Side-chain substitutions in a minibinder against ribosomal RNA small subunit methyltransferase E

The target was ribosomal RNA small subunit methyltransferase E, and the site was a patch of strands and loops facing a helical, 64-residue minibinder.

Target sequence: MQFVYHSHAGEETLHVDVKAYEHLFKVRRIGIGMTLFWRNAVDDILYEYVIESIGKKEALLRLTHPTYAPVFSARSLHVGWSIVDPKIVEKTLPMLNELGVEKMTFFYAEFSQKQFKLDRERMERIVINSSQQCGRSRLMRFEMLPNLKAFLSAYPEATIIDFSERKLTAHDDVRTLVVGPEGGFSDKERAMFDAHRILGLSCSSILRSETAVTAAVSKILA

Starting binder sequence: MTLEELLALAESFEDPKLKTLLLKVISAADRYERQGGKEEFRKEVEKATTNFLNYAAEYARENQ

In silico complex, binder last:
Amino acid sequence: MQFVYHSHAGEETLHVDVKAYEHLFKVRRIGIGMTLFWRNAVDDILYEYVIESIGKKEALLRLTHPTYAPVFSARSLHVGWSIVDPKIVEKTLPMLNELGVEKMTFFYAEFSQKQFKLDRERMERIVINSSQQCGRSRLMRFEMLPNLKAFLSAYPEATIIDFSERKLTAHDDVRTLVVGPEGGFSDKERAMFDAHRILGLSCSSILRSETAVTAAVSKILA
Amino acid sequence: MTLEELLALAESFEDPKLKTLLLKVISAADRYERQGGKEEFRKEVEKATTNFLNYAAEYARENQ
Repeated sequence: MQFVYHSHAGEETLHVDVKAYEHLFKVRRIGIGMTLFWRNAVDDILYEYVIESIGKKEALLRLTHPTYAPVFSARSLHVGWSIVDPKIVEKTLPMLNELGVEKMTFFYAEFSQKQFKLDRERMERIVINSSQQCGRSRLMRFEMLPNLKAFLSAYPEATIIDFSERKLTAHDDVRTLVVGPEGGFSDKERAMFDAHRILGLSCSSILRSETAVTAAVSKILA
Repeated sequence: MTLEELLALAESFEDPKLKTLLLKVISAADRYERQGGKEEFRKEVEKATTNFLNYAAEYARENQ
């Protein structure tokens, strides 16, 4: 179910800035006495509010009914993704959010371009907007680590998505996976992998990094 | 108490805030179980439970 995000959803009276929620009041023309569904995206609760008043700067909404309505994947999946172009990351995040990725950890692989800087606040806004449309009840979490060595030290059980005769299947018990940048992992980085943890994708063509991450996630979560 | 029994209890309340606080206990408990009983999530259950009980006591005094 679609919802409107507000960090204070769950309070008896919700104070909604009219300018910040202009789309609701001016485009959708939501008025007094109408109800909407809201989430804070932390507690899995769907909050029904009725619009009680609409002032020039502030609308007041009254909580009428909270419902426990978790919307998340049956499987928990953590994704380590080597930093690629931030525009590509931002374009891909809604798809990963819809598929139900619980946590994204970004790090610089040797072949990541060092000038690429991810904007955490923008990524959070993208995930909030995506969640309002797809109904996901808890926000995807973000983490930054400096490099692959740090990632593997923190998550030694990770499955590496790279060339392998053994292919990733839906039945593999994968809880953490890691994907390289466009140029792949360096020889030094590949020397860090346990060979039995490397799984390939069954595609006959060469995949871009964002295609590889989306395909791998889809195999596990969809 | 089962998840179904706790949800039924929450639905029995007339006050949306009281419902909300019990549902937060339910949400925290579900996360605690799904995460294998880790200490950090147990603390979240305790916090949610305390918030619920404190408000429930206040509610009872004001609506006796």

The target's strands presented Ile45, Tyr47, the stretch from Leu63 to Tyr68, and Arg141, while its loops supplied Phe72 and charged residues including Asp43, Asp44, Glu102 and Arg138. The binder met this surface mainly through helix 2. All structures and binding outcomes here were computer predictions, with nothing measured. Each candidate added one substitution to the running best and was ranked against it.

1. The substitution p.Leu23Pro replaced a helix 2 leucine that rested against the target's Ile45, Pro66 and Thr67. When it was introduced, the predicted complex was far weaker, and the starting design stayed. Proline reached only Ile45, and the binder's Pro16 and Lys17 lost contact with target Leu63 and Glu12, although binder Ser27 picked up target Asp44. Lost hydrophobic packing and a helix strained by proline, which lacks a backbone amide hydrogen, probably both contributed.

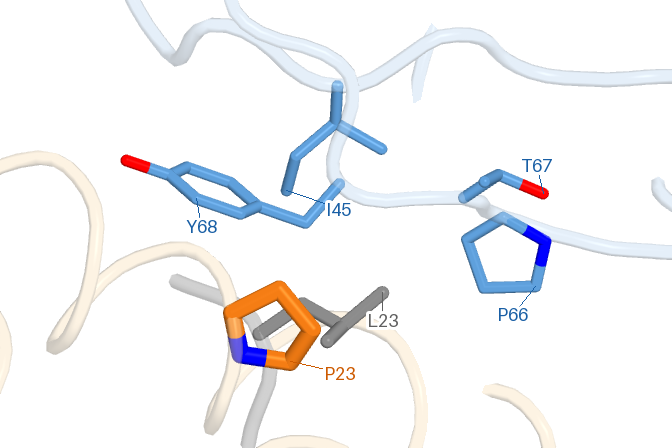
The p.Leu23Pro site, with the old side chain gray, the new one orange, and target Ile45, Pro66, Thr67 and Tyr68 blue. Dashes in these pictures mark polar contacts in a single prediction; a bond that most other predictions lack is treated as absent in the text.

2. In p.Lys24Val, helix 2 gave up a lysine that formed a salt bridge with target Asp43. Predicted binding was on par with the running best, so the lysine stayed. Valine leaned on target Ile45, while binder Gln35 gained a hydrogen bond to target Ser76 and binder Glu40 a salt bridge to target Arg141. These may have offset the lost charge pair.

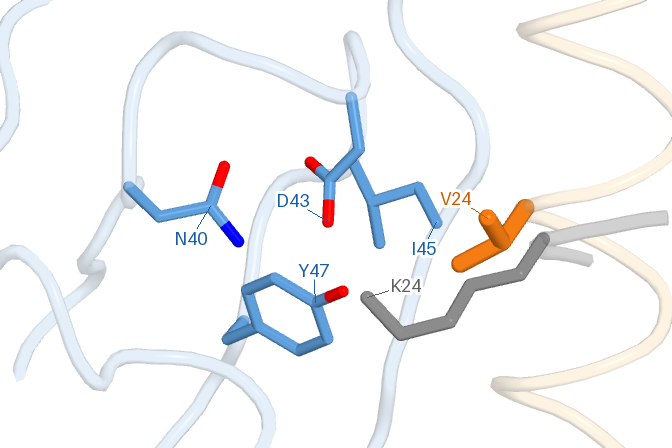
The p.Lys24Val site with target Asn40, Asp43, Ile45 and Tyr47.

3. At the start of helix 2, p.Pro16Val changed a proline lying against target Leu63. The variant showed improved predicted binding and became the running best. Valine kept the Leu63 contact, and binder Lys24 gained a hydrogen bond to target Tyr47. A nonpolar side chain without proline's backbone constraint may have let the helix settle better, though the contacts alone did not establish the cause.

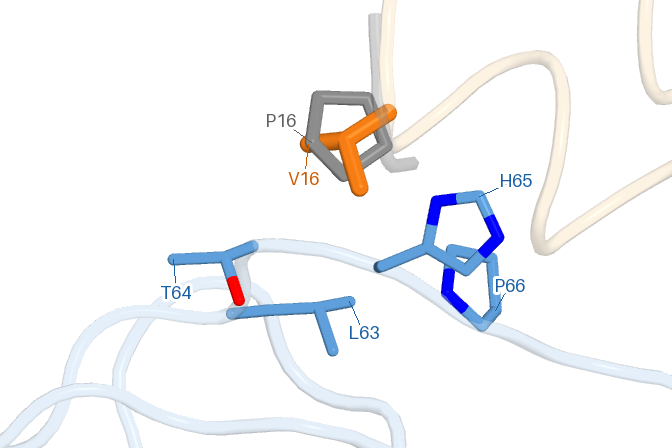
The p.Pro16Val site with target Leu63, Thr64, His65 and Pro66.

4. Toward the other end of helix 2, p.Arg34Ile replaced an arginine that lay against target Phe72. In the model, this variant behaved as an equivalent of the running best and was not kept. Isoleucine also met Phe72, and binder Gln35 gained a hydrogen bond to target Ser76. The ring seemed to accept either side chain's hydrocarbon surface.

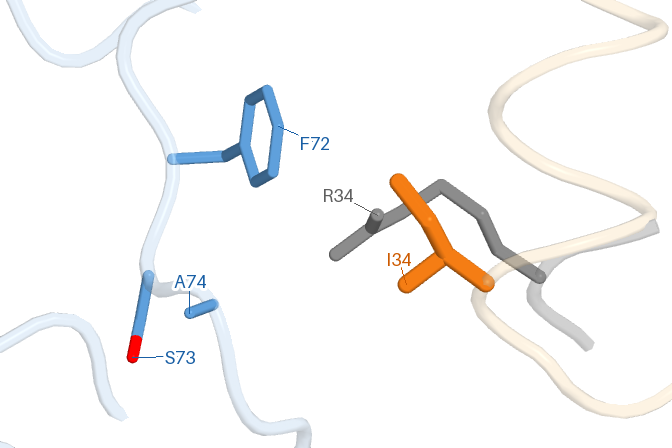
The p.Arg34Ile site with target Phe72, Ser73 and Ala74.

5. The helix 1 substitution p.Glu11Gln neutralized a glutamate that had hydrogen-bonded to target His65 in the starting design but only grazed it in the running best. The binder was predicted to engage the target as before, and Glu11 stayed. Glutamine made no lasting target contact, suggesting that the charge had added little.

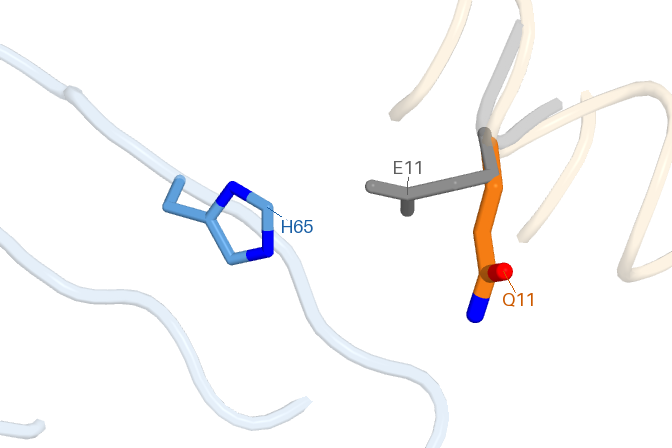
The p.Glu11Gln site with target His65.

6. With p.Lys19Val, a short, branched side chain replaced a helix 2 lysine resting on target Pro66. The binder bearing it performed like the running best in the prediction and was set aside. Valine still touched Pro66, and binder Gln35 gained a hydrogen bond to target Ser76. The lysine had probably contributed through its carbon chain more than its charge.

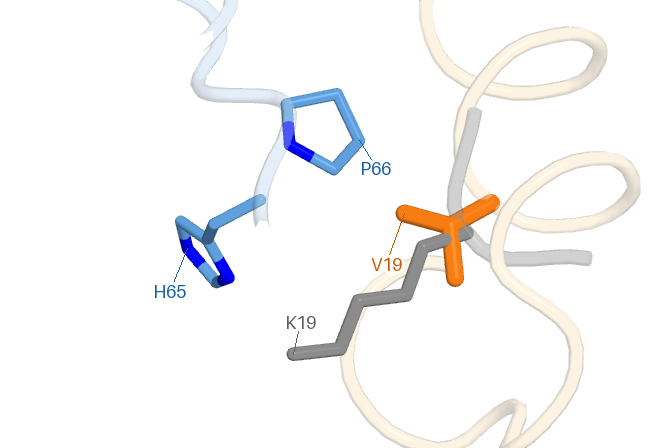
The p.Lys19Val site with target His65 and Pro66.

7. In helix 1, p.Leu7Pro replaced a leucine nestled against target Tyr68. With this substitution, the modelled complex was weaker, so Leu7 was retained. Proline had no stable target contact, and Tyr68 also lost its packing with binder Ser27 and its hydrogen bond to binder Asp30, although binder Glu11 regained its bond to target His65. Proline may have disturbed helix 1 and loosened the whole arrangement around the tyrosine.

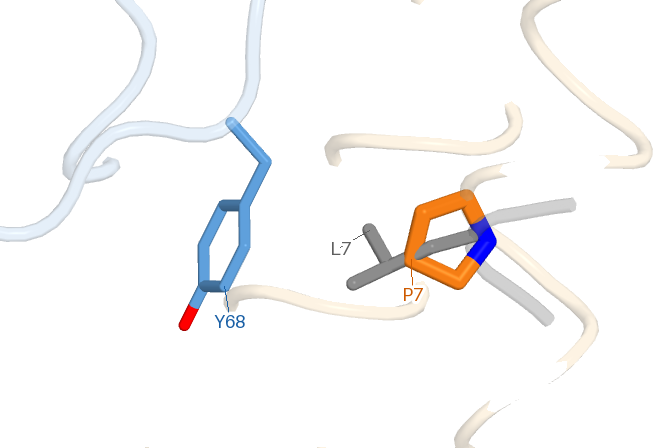
The p.Leu7Pro site with target Tyr68.

8. The substitution p.Glu11Ser shortened the helix 1 residue that brushed target His65. The variant showed unchanged computed binding and was not carried forward. Serine held no persistent contact with the target, consistent with a position at the rim of the interface.

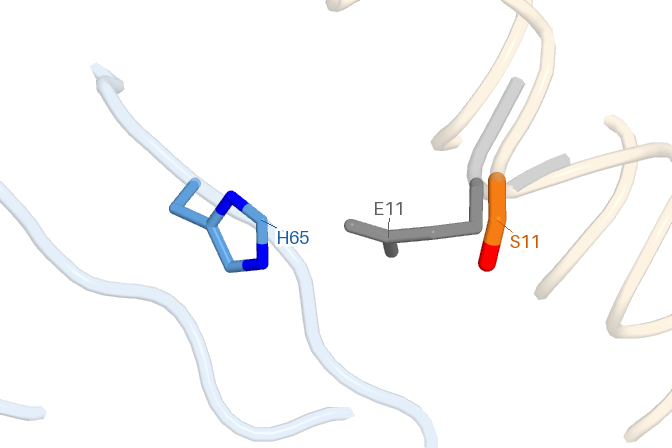
The p.Glu11Ser site with target His65.

9. In helix 2, p.Lys24Arg exchanged the lysine that paired with target Asp43 and hydrogen-bonded to target Tyr47. This candidate behaved as the running best's equal in the prediction, and Lys24 remained. Arginine reproduced both interactions, so its larger cationic group apparently offered nothing extra.

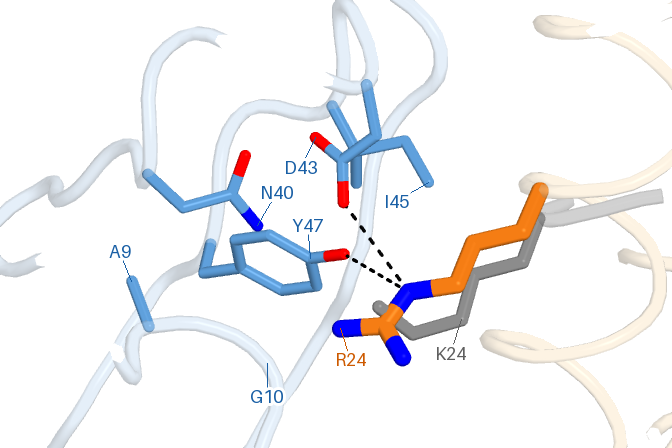
The p.Lys24Arg site with target Ala9, Gly10, Asn40, Asp43, Ile45 and Tyr47.

10. The helix 2 aspartate changed by p.Asp30His hydrogen-bonded to target Tyr68 and sat near the like charge of target Asp44. The resulting binder was expected to bind about as readily as before and was not adopted. Histidine kept the Tyr68 bond, removed the like-charge pairing and reached target Phe72. Binder Arg34 gained contacts with the target's Arg75 backbone and Ser76, while binder Lys24 lost its bond to target Tyr47. The contacts did not explain why these apparent gains brought no benefit.

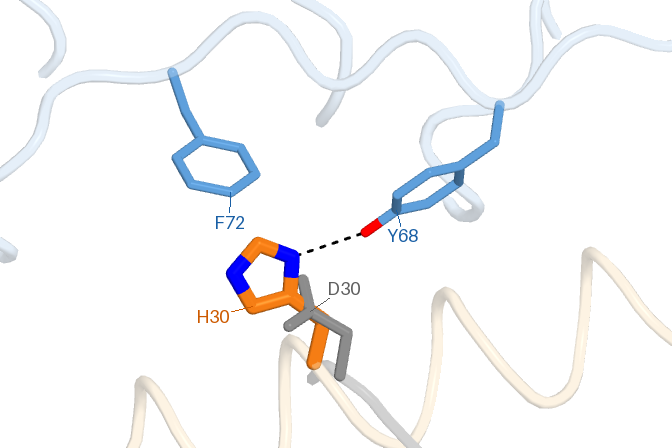
The p.Asp30His site with target Tyr68 and Phe72.

11. With p.Glu11His, an imidazole replaced the helix 1 carboxylate that skimmed target His65. The binder carrying it matched the running best in predicted binding, and the glutamate stayed. Like glutamine and serine, histidine found no steady partner, which suggested that the target was largely indifferent to this position.

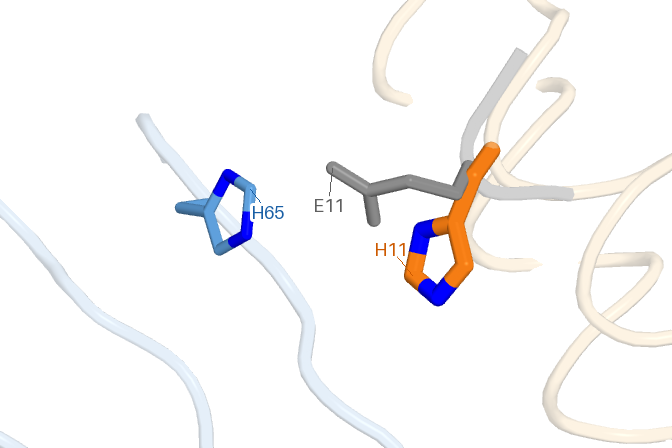
The p.Glu11His site with target His65.

12. The substitution p.Lys19Gln put a neutral amide in place of the helix 2 lysine beside target Pro66. When it was introduced, the computed complex was about as tight as before, and it was not kept. Glutamine preserved the Pro66 packing, as valine had, which was probably all this spot required. Binder Lys24 lost its hydrogen bond to target Tyr47 without evident cost, making that bond a doubtful explanation for candidate 3.

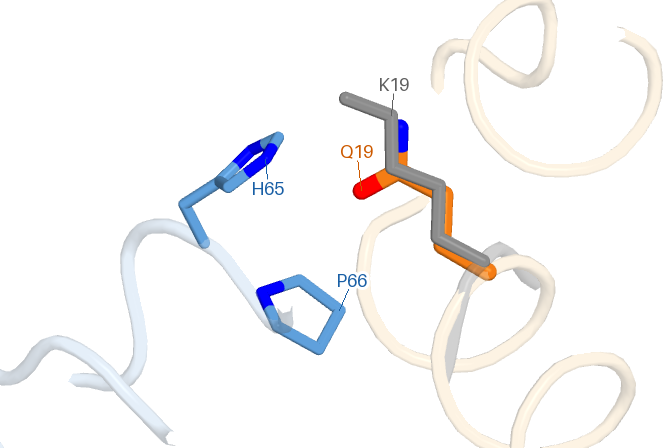
The p.Lys19Gln site with target His65 and Pro66.

13. In helix 2, p.Arg31Tyr replaced an arginine that pressed against target Arg138, close to the positive charges of both that residue and target Arg141. The variant showed improved binding in the model and became the running best. Tyrosine kept the Arg138 packing and hydrogen-bonded to target Glu102 and Arg141. Binder Ser27 moved its hydrogen bond from the backbone of target Asp43 to that of Asp44, binder Asp30 settled against target Tyr68, and binder Arg34 formed a salt bridge with target Asp44. Relief of charge repulsion and the new polar contacts probably worked together.

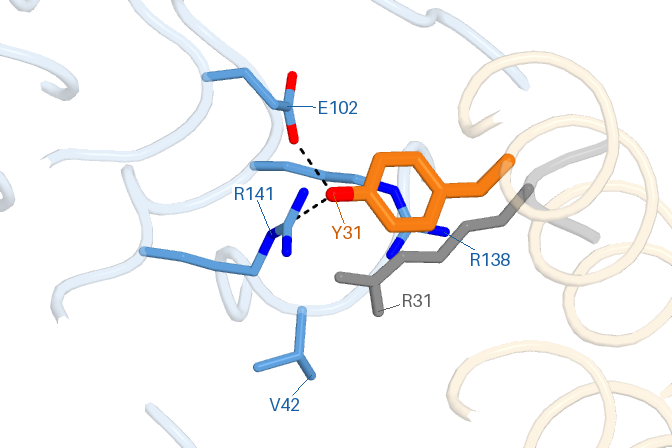
The p.Arg31Tyr site with target Val42, Glu102, Arg138 and Arg141.

14. In helix 3, p.Phe41Asp replaced a phenylalanine lying against target Arg141. The variant behaved like the running best in the prediction, and Phe41 stayed. Despite its opposite charge, aspartate formed no stable contact with Arg141 or the rest of the target. The ring's packing therefore appeared dispensable.

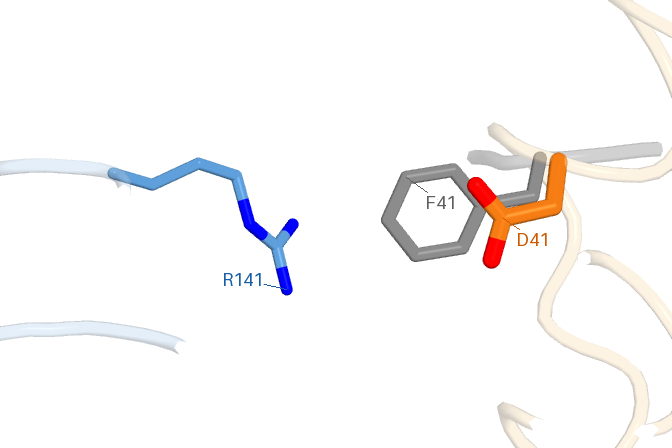
The p.Phe41Asp site with target Arg141.

15. The substitution p.Thr20Ala trimmed a helix 2 threonine in only glancing contact with target Gly10, Ile45, Tyr47, Leu63 and Pro66. The binder was predicted to hold the target as before, and Thr20 was retained. Alanine sat against Pro66, binder Val16 reached target Thr64, and binder Asp30 lost its packing on target Tyr68. The threonine hydroxyl had probably contributed little.

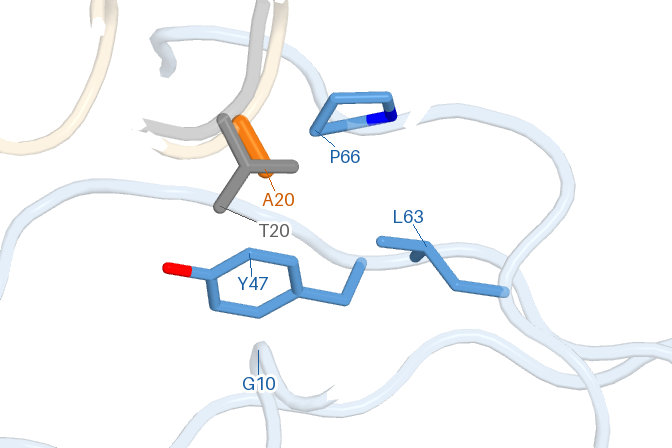
The p.Thr20Ala site with target Gly10, Tyr47, Leu63 and Pro66.

The best design overall was candidate 13, carrying p.Pro16Val/p.Arg31Tyr. Its predicted binding was far better than the starting design's, and its interface was modelled with confidence.

Final binder sequence: MTLEELLALAESFEDVKLKTLLLKVISAADYYERQGGKEEFRKEVEKATTNFLNYAAEYARENQ

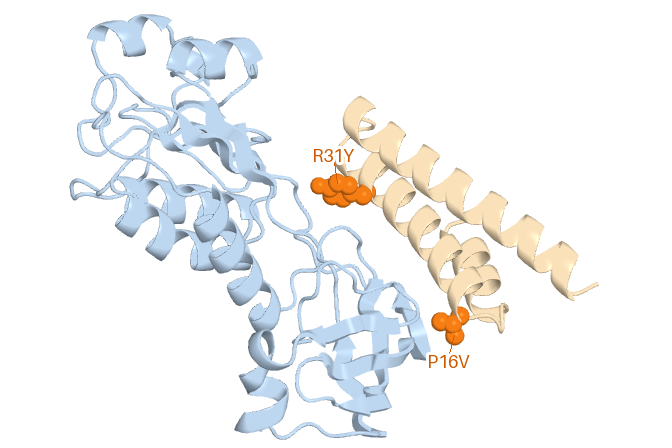
The final complex, with the target pale blue, the binder pale orange, and the side chains that differ from the start as orange spheres.

The predictions favored a binder whose helix 2 laid nonpolar side chains along the target's strands: leucine at position 23 against target Ile45, Pro66 and Thr67, and valine over proline at position 16 against target Leu63. Binder Leu7, Ile26, Ser27 and Asp30 surrounded target Tyr68. At binder position 31, facing target Glu102, Arg138 and Arg141, a neutral, hydrogen-bonding tyrosine was preferred.

Other binder positions were more permissive. Position 24 accepted a cation for target Asp43 or valine for target Ile45, position 30 accepted aspartate or histidine as a hydrogen-bond partner for target Tyr68, and positions 19 and 34 tolerated replacements that preserved their packing. The substitutions tried at 11, 20 and 41 made little difference. The predictions argued against proline in the contacting helices, especially in place of Leu23 or Leu7, and against an arginine at position 31 beside the target's own arginines.